The surface to be covered here was chemically mixed. Greasy helix side chains, one of them a tryptophan, sat beside acidic groups, and next to them ran the edge of a strand whose backbone could still form hydrogen bonds. A binder had to bury the first, pair with the second and line up with the third. The target was RuvC from Methanomicrobiales, possibly a single domain of it; RuvC enzymes cut the four-way DNA junctions formed during recombination. The binder was a nanobody. Structures and outcomes alike were computed, and nothing was measured.

Target sequence: MIVIGIDPGIARVGYGVIEKQERQIRPLCYGCIETSARDRTTSHRLHEIYTRIQALIAEHSPDEIAVEELFFTKNVTSAIRVAEVRGVILLAADRIWSAAF
Starting nanobody: EVQLVESGGGLVQPGGSLRLSCAASGFTGSFRKYAWFRQAPGKEREGVSGISIILGSTYYADSVKGRFTISSDNAKNTVYLQMNSLRPEDTAVYYCARAKVTPKGVLTPAAMLYWGKGTLVTVSS

Predicted starting complex, target first:
Amino acid sequence: MIVIGIDPGIARVGYGVIEKQERQIRPLCYGCIETSARDRTTSHRLHEIYTRIQALIAEHSPDEIAVEELFFTKNVTSAIRVAEVRGVILLAADRIWSAAF
Amino acid sequence: EVQLVESGGGLVQPGGSLRLSCAASGFTGSFRKYAWFRQAPGKEREGVSGISIILGSTYYADSVKGRFTISSDNAKNTVYLQMNSLRPEDTAVYYCARAKVTPKGVLTPAAMLYWGKGTLVTVSS
Repeated sequence: MIVIGIDPGIARVGYGVIEKQERQIRPLCYGCIETSARDRTTSHRLHEIYTRIQALIAEHSPDEIAVEELFFTKNVTSAIRVAEVRGVILLAADRIWSAAF
Repeated sequence: EVQLVESGGGLVQPGGSLRLSCAASGFTGSFRKYAWFRQAPGKEREGVSGISIILGSTYYADSVKGRFTISSDNAKNTVYLQMNSLRPEDTAVYYCARAKVTPKGVLTPAAMLYWGKGTLVTVSS
């Protein structure tokens, strides 16, 4: 079983790819999608995240994806930003049902 | 430990109705896509209906469109199949399944990662 874990941070989207077999967990790789605002609009950054997540899924053919849950903090602006990124990741991965039977 | 537990099967007359339930527990994955499959004796397991919990999209095999309705109660982690206007050819073991994330464009057994044990539906006069 191949699982991709995703941590949608404010500036970076972290990910890890593991293989689970019975009681063993073996890390396969990890990485980061840089989402700095330095040279891009919010919509361009979200589109890049979408594209990069789709490529990650195509590369590893995971059985499951776990996106870390959003924890609301006192910093509402940061929480809203993370929620936007999380929504894009969920959309990118939910393709199996948008295709015809 | 992950579980899919079907219930609500039974014996019903042609034209009758049944409601199947699938209780899901122990899952940690963020994507919740479920399907109902059925298998009649001596036949291959076939897709009946599917639902994406996040998007709310629903899908039906042509043989059940207009008669069957898939739905969910997210608070209870339960997926339902309302079966109306039942026919003898609907007799089968009905299975709940949870889909893989892998982008495949079809509702087939190969697209499913987890399966329930099934519940028997018999439509007979």

Both chains are numbered sequentially, not by an antibody scheme. In the starting model, the binder's CDR1 residue S30 paired backbone to backbone with target I65, and its side chain bonded to the backbone of V67. K33 formed a salt bridge with target D94, while Y59 and A99 lay against target W97. In CDR3, V101 and T102 paired with the backbones of target D63 and P62, L113 covered M1, and Y114 bonded to E64. Each design below changed several residues of the parent, the best binder so far. A design that came out ahead became the new parent with all its replacements; one that came out behind was dropped whole.

The first design combined K33S, L55I, V101A and T102S. K33 held its salt bridge with D94 and also touched W97; L55 lay on D94; V101 and T102 made the backbone pairings just described, and the T102 side chain also bonded to the backbone of P62. This design ranked better than the parent, so all four replacements were kept. S33 exchanged the salt bridge for a hydrogen bond to D94, and I55 reached L91 and R95 and gained a backbone hydrogen bond to D94. A101 and S102 kept the backbone pairings. The extra nonpolar contact of I55 with L91 may have helped, though the four changes were never separated.

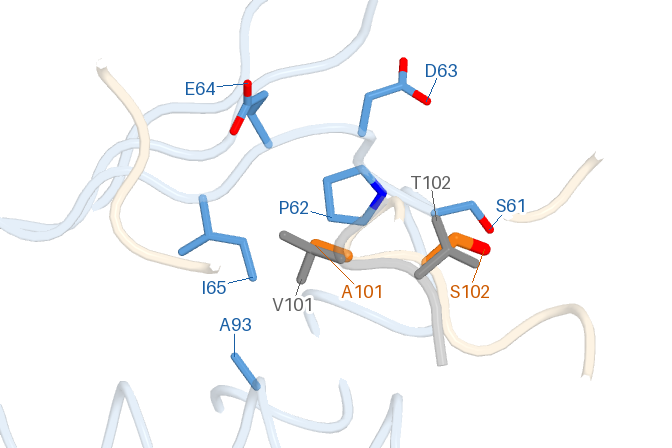
V101A and T102S near target residues S61, P62, D63, E64, I65 and A93, with old side chains gray, new ones orange and target residues blue. These views use one predicted model apiece and draw its polar contacts as dashes; only those that persist from model to model count as bonds in the text.

Next came Y34R, A99L and Y114R. Y34 only grazed W97, A99 packed against W97, and Y114 hydrogen-bonded to E64. Predicted affinity decreased sharply, and the model could not place the new side chains reliably. Leucine is bulkier than alanine, so crowding beside W97 is a plausible cause.

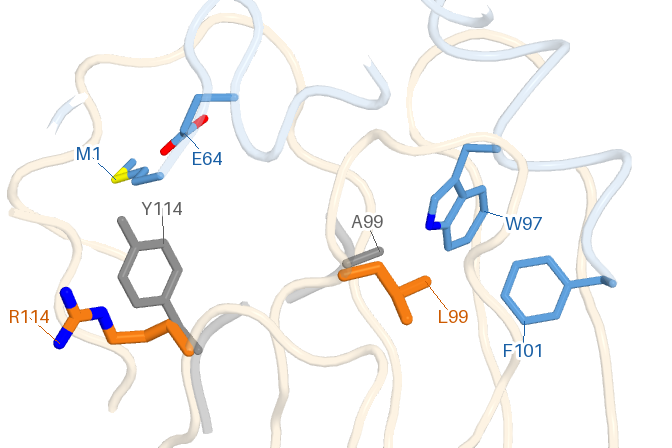
A99L and Y114R, with target residues M1, E64, W97 and F101.

Another design carried I54S, S57R, R98D and V106Y. I54 packed on L90 and D94, S57 lay near S98, R98 formed a salt bridge with E64, and V106 rested on A100 and F101. The modelled interface deteriorated badly, with no dependable placement for the variant. R98D probably hurt, since it set a negative charge where a positive one had faced the acidic E64.

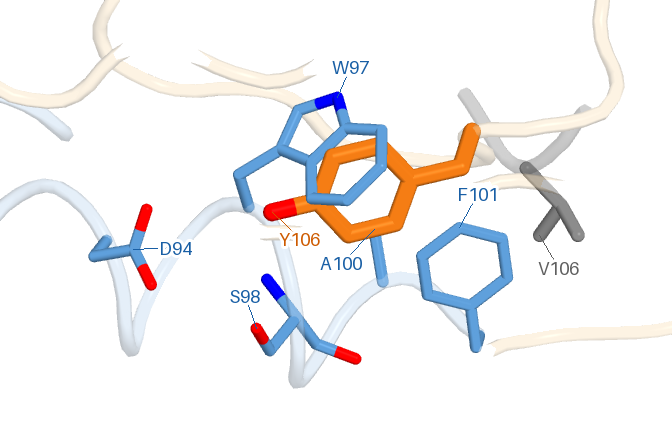
V106Y laid onto the parent's pose, with target residues D94, W97, S98, A100 and F101.

G29K, S30A, I55V and L113Y were then tried together. G29 skimmed E64 and I65; S30 held I65 and V67; I55 touched L91, D94 and R95; L113 packed on M1, D63 and E64. The design ranked worse, though by less than the two before it, and its new contacts could not be resolved. S30A removed the hydroxyl that had bonded to the backbone of V67, a likely part of the loss.

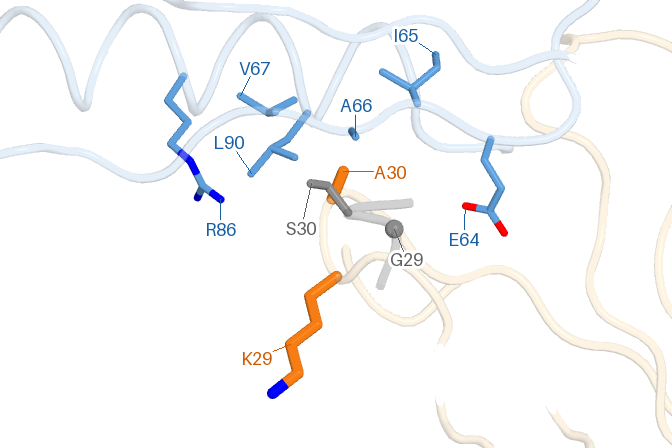
S30A and G29K, with target residues E64, I65, A66, V67, R86 and L90.

The following design held G29F, I54M, A99L and S102K. G29 was still close to E64 and I65, I54 covered L90 and D94, A99 lay on W97, and S102 sat against S61 while pairing with the backbone of P62. It came out far behind in the prediction, again without a trustworthy pose. A long, charged lysine may simply have been too large where a serine had fitted against S61.

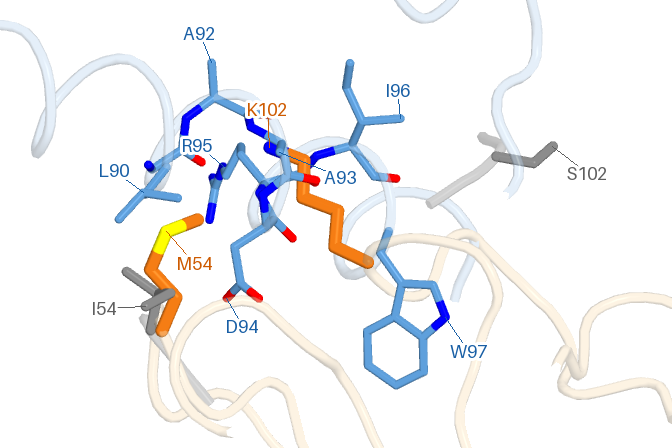
S102K and I54M laid onto the parent's pose, with target residues L90 to W97.

G29R, F31H, Y59E and S102K made up the next design. G29 and S102 had the contacts already described; F31 covered A93, D94 and W97; Y59 packed on W97 and F101 and hydrogen-bonded to S98. The modelled interface deteriorated severely, and no clear set of new contacts emerged. Y59E gave up an aromatic ring that had lain on W97 and F101, which probably cost nonpolar contact.

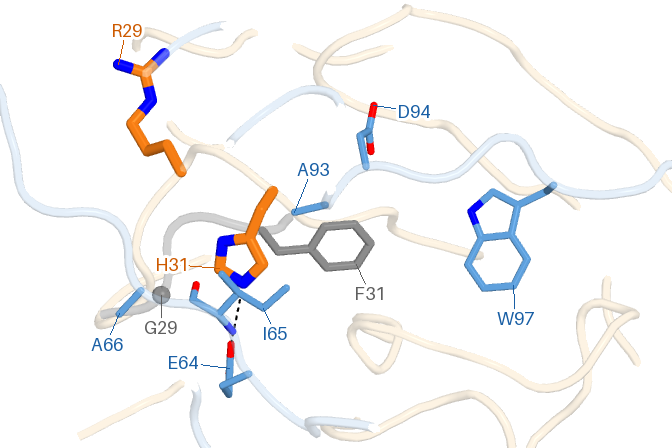
F31H and G29R, with target residues E64, I65, A66, A93, D94 and W97.

Then came S33H, Y34W, I55L and G105H. S33 bonded to D94 and touched W97, Y34 only brushed W97, I55 spanned L91 to R95, and G105 passed near A100. Predicted affinity fell steeply, and the variant had no settled position in the model. Three of the replacements added a large ring, so crowding is a reasonable suspicion, but the design cannot say which one mattered.

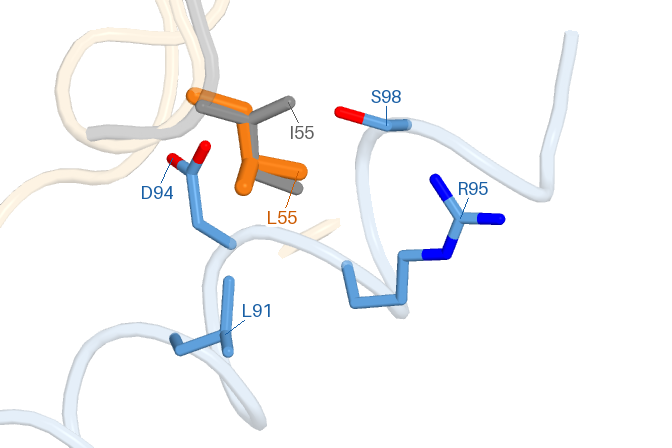
I55L laid onto the parent's pose, with target residues L91, D94, R95 and S98.

I54W, A99V, K104N and L107M followed. I54 packed on L90 and D94, A99 on W97 and L107 on F101, while K104 hardly reached S61. The design ranked far worse, and its contacts could not be read with confidence. Tryptophan is much larger than isoleucine, and it may not have fitted over L90.

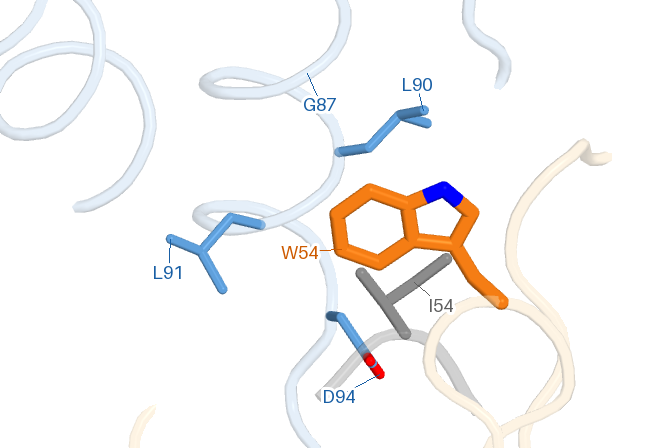
I54W, with target residues G87, L90, L91 and D94.

The next design replaced F31I, P103A and K104R. F31 lay on A93, D94 and W97; P103 came near A100; K104 was close to S61. Predicted affinity increased, and the three replacements entered the parent. I31 now packed on I65, L90 and A93, while A103 made only marginal contact. R104 lay along R95 despite their like charges. Elsewhere, S57 gained I96 and the S102 side chain bonded to the backbone of P62, while S52 lost W97 and Y59 exchanged F101 for A99. Isoleucine's nonpolar side chain suits its new neighbours, a possible but unisolated source of the gain.

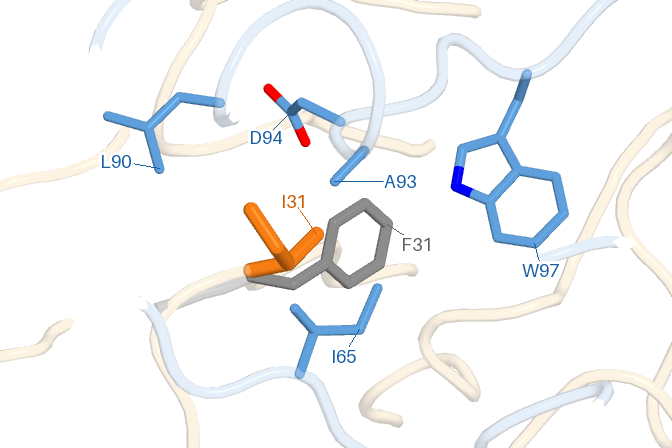
F31I, with target residues I65, L90, A93, D94 and W97.

G29A, I53A, G105D and T108D came next. G29 barely met E64 and I65, I53 and T108 had no steady target contact, and G105 paired backbone to backbone with S98. The design came out far ahead in the prediction, and all four replacements were carried forward. A29 now packed on E64, A53 and D105 made only faint contacts, and D108 made none. The whole pose had shifted: S52 reached I96, I55 reached W97, and the Y59 side chain bonded to the backbone of I96, while I31 let go of L90 and S33 of W97. The contacts do not show which replacement drove the shift.

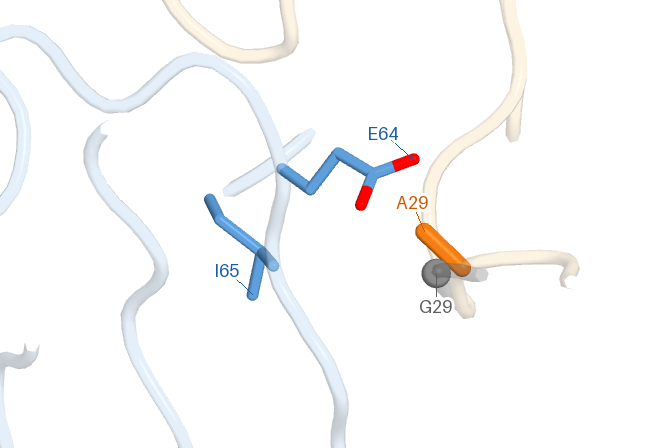
G29A, with target residues E64 and I65.

The new parent was then given S30E, S102A, R104T and D105P. S30 paired with I65, bonded to V67 and packed on A66; S102 touched S61 and P62 and bonded to P62 through both backbone and side chain; R104 lay on A99 near R95; D105 skirted I96. The modelled interface deteriorated greatly, and the pose was unreliable. S102A removed the hydroxyl that had bonded to the backbone of P62, which likely contributed.

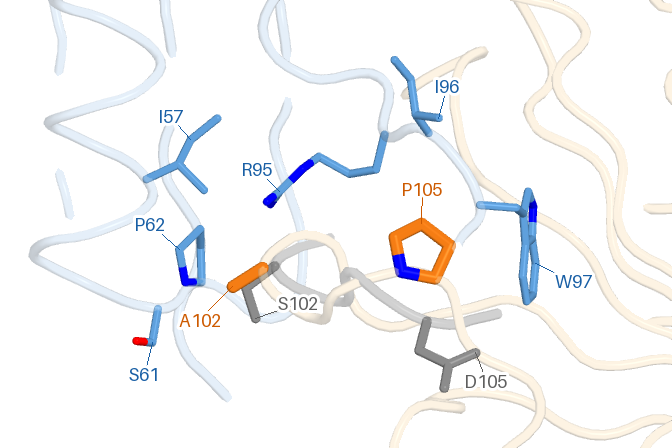
S102A and D105P, with target residues I57, S61, P62, R95, I96 and W97.

In another design, S30N, S57R, Y59D and R104S were combined. S30 and R104 had the roles just given, S57 came near W97, and Y59 packed on I96 and bonded to its backbone. It ranked far worse, this time with a readable pose. N30 kept both hydrogen bonds but lost its packing on A66 and V67; R57 and D59 moved onto W97; S104 hardly touched the target. The shorter, charged D59 no longer bonded to I96, a probable weakness.

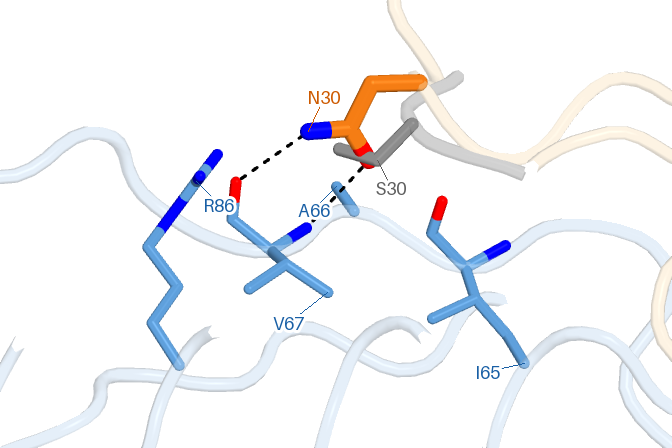
S30N, with target residues I65, A66, V67 and R86.

S30T, S52W, I55V and G56S were tested together. S30 was placed as before, S52 bonded to D94 and packed on I96, I55 covered L91 and W97 with a backbone bond to D94, and G56 passed close to D94. Predicted affinity dropped heavily. T30 kept every contact of S30, so nothing visible there explains the drop. W52 packed on D94 without the hydrogen bond, V55 only grazed D94, and S56 touched nothing. I54 also lost L90. Valine is shorter than isoleucine, which may be why V55 no longer covered L91 and W97.

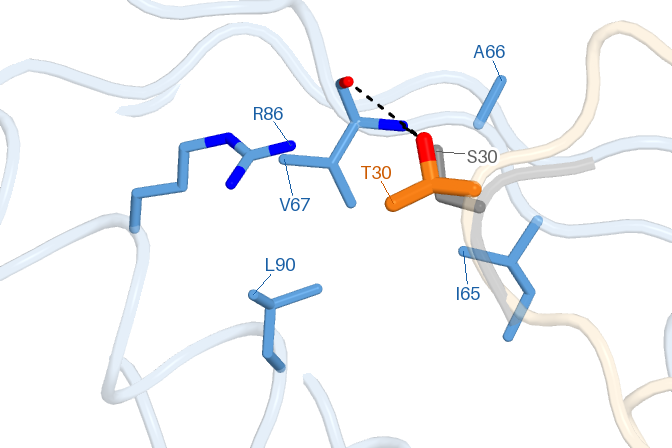
S30T, with target residues I65, A66, V67, R86 and L90.

S30K, S33N, S57D and R104D came next. S30 held the strand, S33 and S57 only skimmed I96 and W97, and R104 sat on A99 beside R95. The design came out far behind, with no reliable placement. An acidic residue near R95 might have been expected to help, so simple charge pairing does not account for the result.

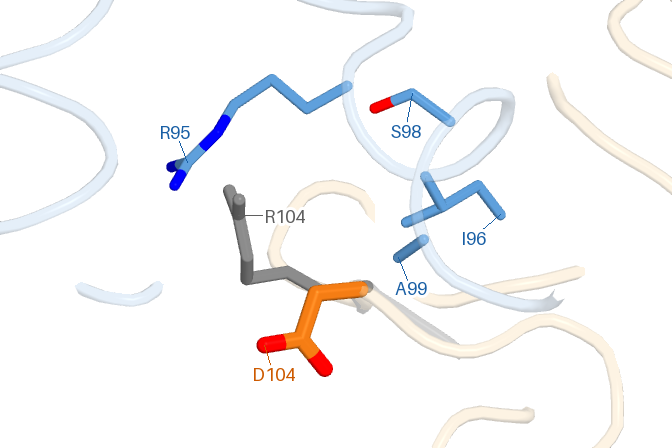
R104D, with target residues R95, I96, S98 and A99.

Then S30D, G56T, R104F and D105S were introduced. S30 and R104 kept the contacts already described, G56 was near D94, and D105 was near I96. The modelled interface deteriorated sharply, and the new contacts stayed undefined. S30D placed a charge where a small neutral side chain had packed on A66 and V67, a likely penalty.

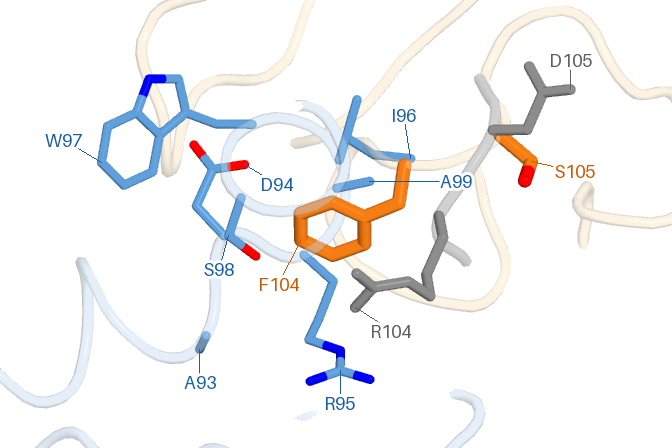
R104F and D105S laid onto the parent's pose, with target residues A93 to W97, S98 and A99.

S52Y, Y59V and L113Y formed another design. S52 bonded to D94 and packed on I96, Y59 gripped I96 by packing and a hydrogen bond, and L113 covered M1, D63 and E64. It ranked far worse, and the model settled on no pose. Valine has no hydroxyl with which to replace the bond from Y59 to the backbone of I96, a plausible part of the loss.

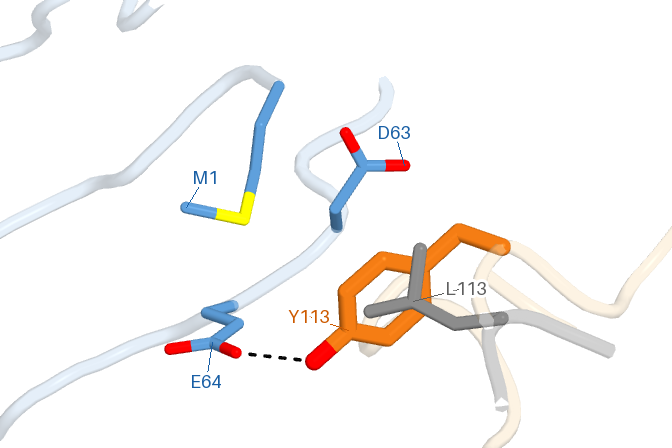
L113Y, with target residues M1, D63 and E64.

A29S, I31L, Y59S and R104T were the next replacements. A29 packed on E64, I31 on I65 and A93, Y59 on I96 with its hydrogen bond, and R104 on A99. Predicted affinity decreased greatly. S29 gained a hydrogen bond to E64 and T104 stayed on A99, but L31 and S59 lost steady contact with the target. Serine is much smaller than tyrosine, so S59 probably could not reach I96.

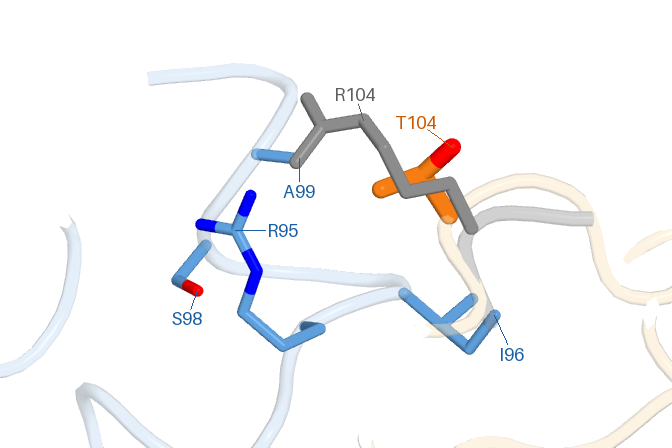
R104T, with target residues R95, I96, S98 and A99.

The overall best was therefore the design that introduced G29A, I53A, G105D and T108D on top of the earlier gains. It was predicted to bind far better than the starting nanobody.

Final nanobody: EVQLVESGGGLVQPGGSLRLSCAASGFTASIRSYAWFRQAPGKEREGVSGISAIIGSTYYADSVKGRFTISSDNAKNTVYLQMNSLRPEDTAVYYCARAKASARDVLDPAAMLYWGKGTLVTVSS

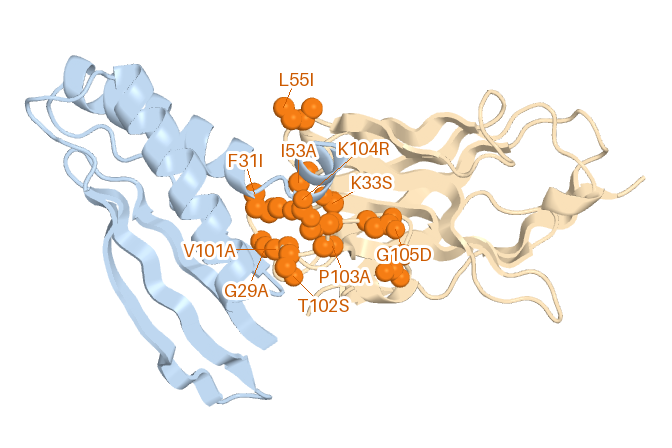
The whole final complex, with the target pale blue, the binder pale orange and the side chains that differ from the start shown as orange spheres.

What does this target want from a binder? Against the strand edge, the predictions favored a small serine at 30, pairing with I65 and V67. Every substitute there ranked worse, always in company, and even threonine, which kept the contacts, did not rescue its design. At 102, serine suited S61 and P62; lysine and alanine appeared only in losing designs. Alanine at 101 kept the pairing with D63.

Over the helix, the predictions favored isoleucine at 31, 54 and 55, covering A93, L90 and L91, with the backbones of 54 and 55 bonding to D94. Tyrosine at 59 was best kept for I96: acidic, small or purely nonpolar substitutes all fell behind. Serine at 52 served D94 and I96 better than large aromatics did. At the acidic end, arginine at 98 and tyrosine at 114 answered E64, while leucine at 113 covered M1.

What the predictions disfavored was bulk at 99, beside W97, and a negative charge at 98, facing E64. Arginine at 104 remains a puzzle: it sits near the like-charged R95, yet every design that replaced it ranked far worse. Because replacements always came in groups, these are leanings for each position, not proofs.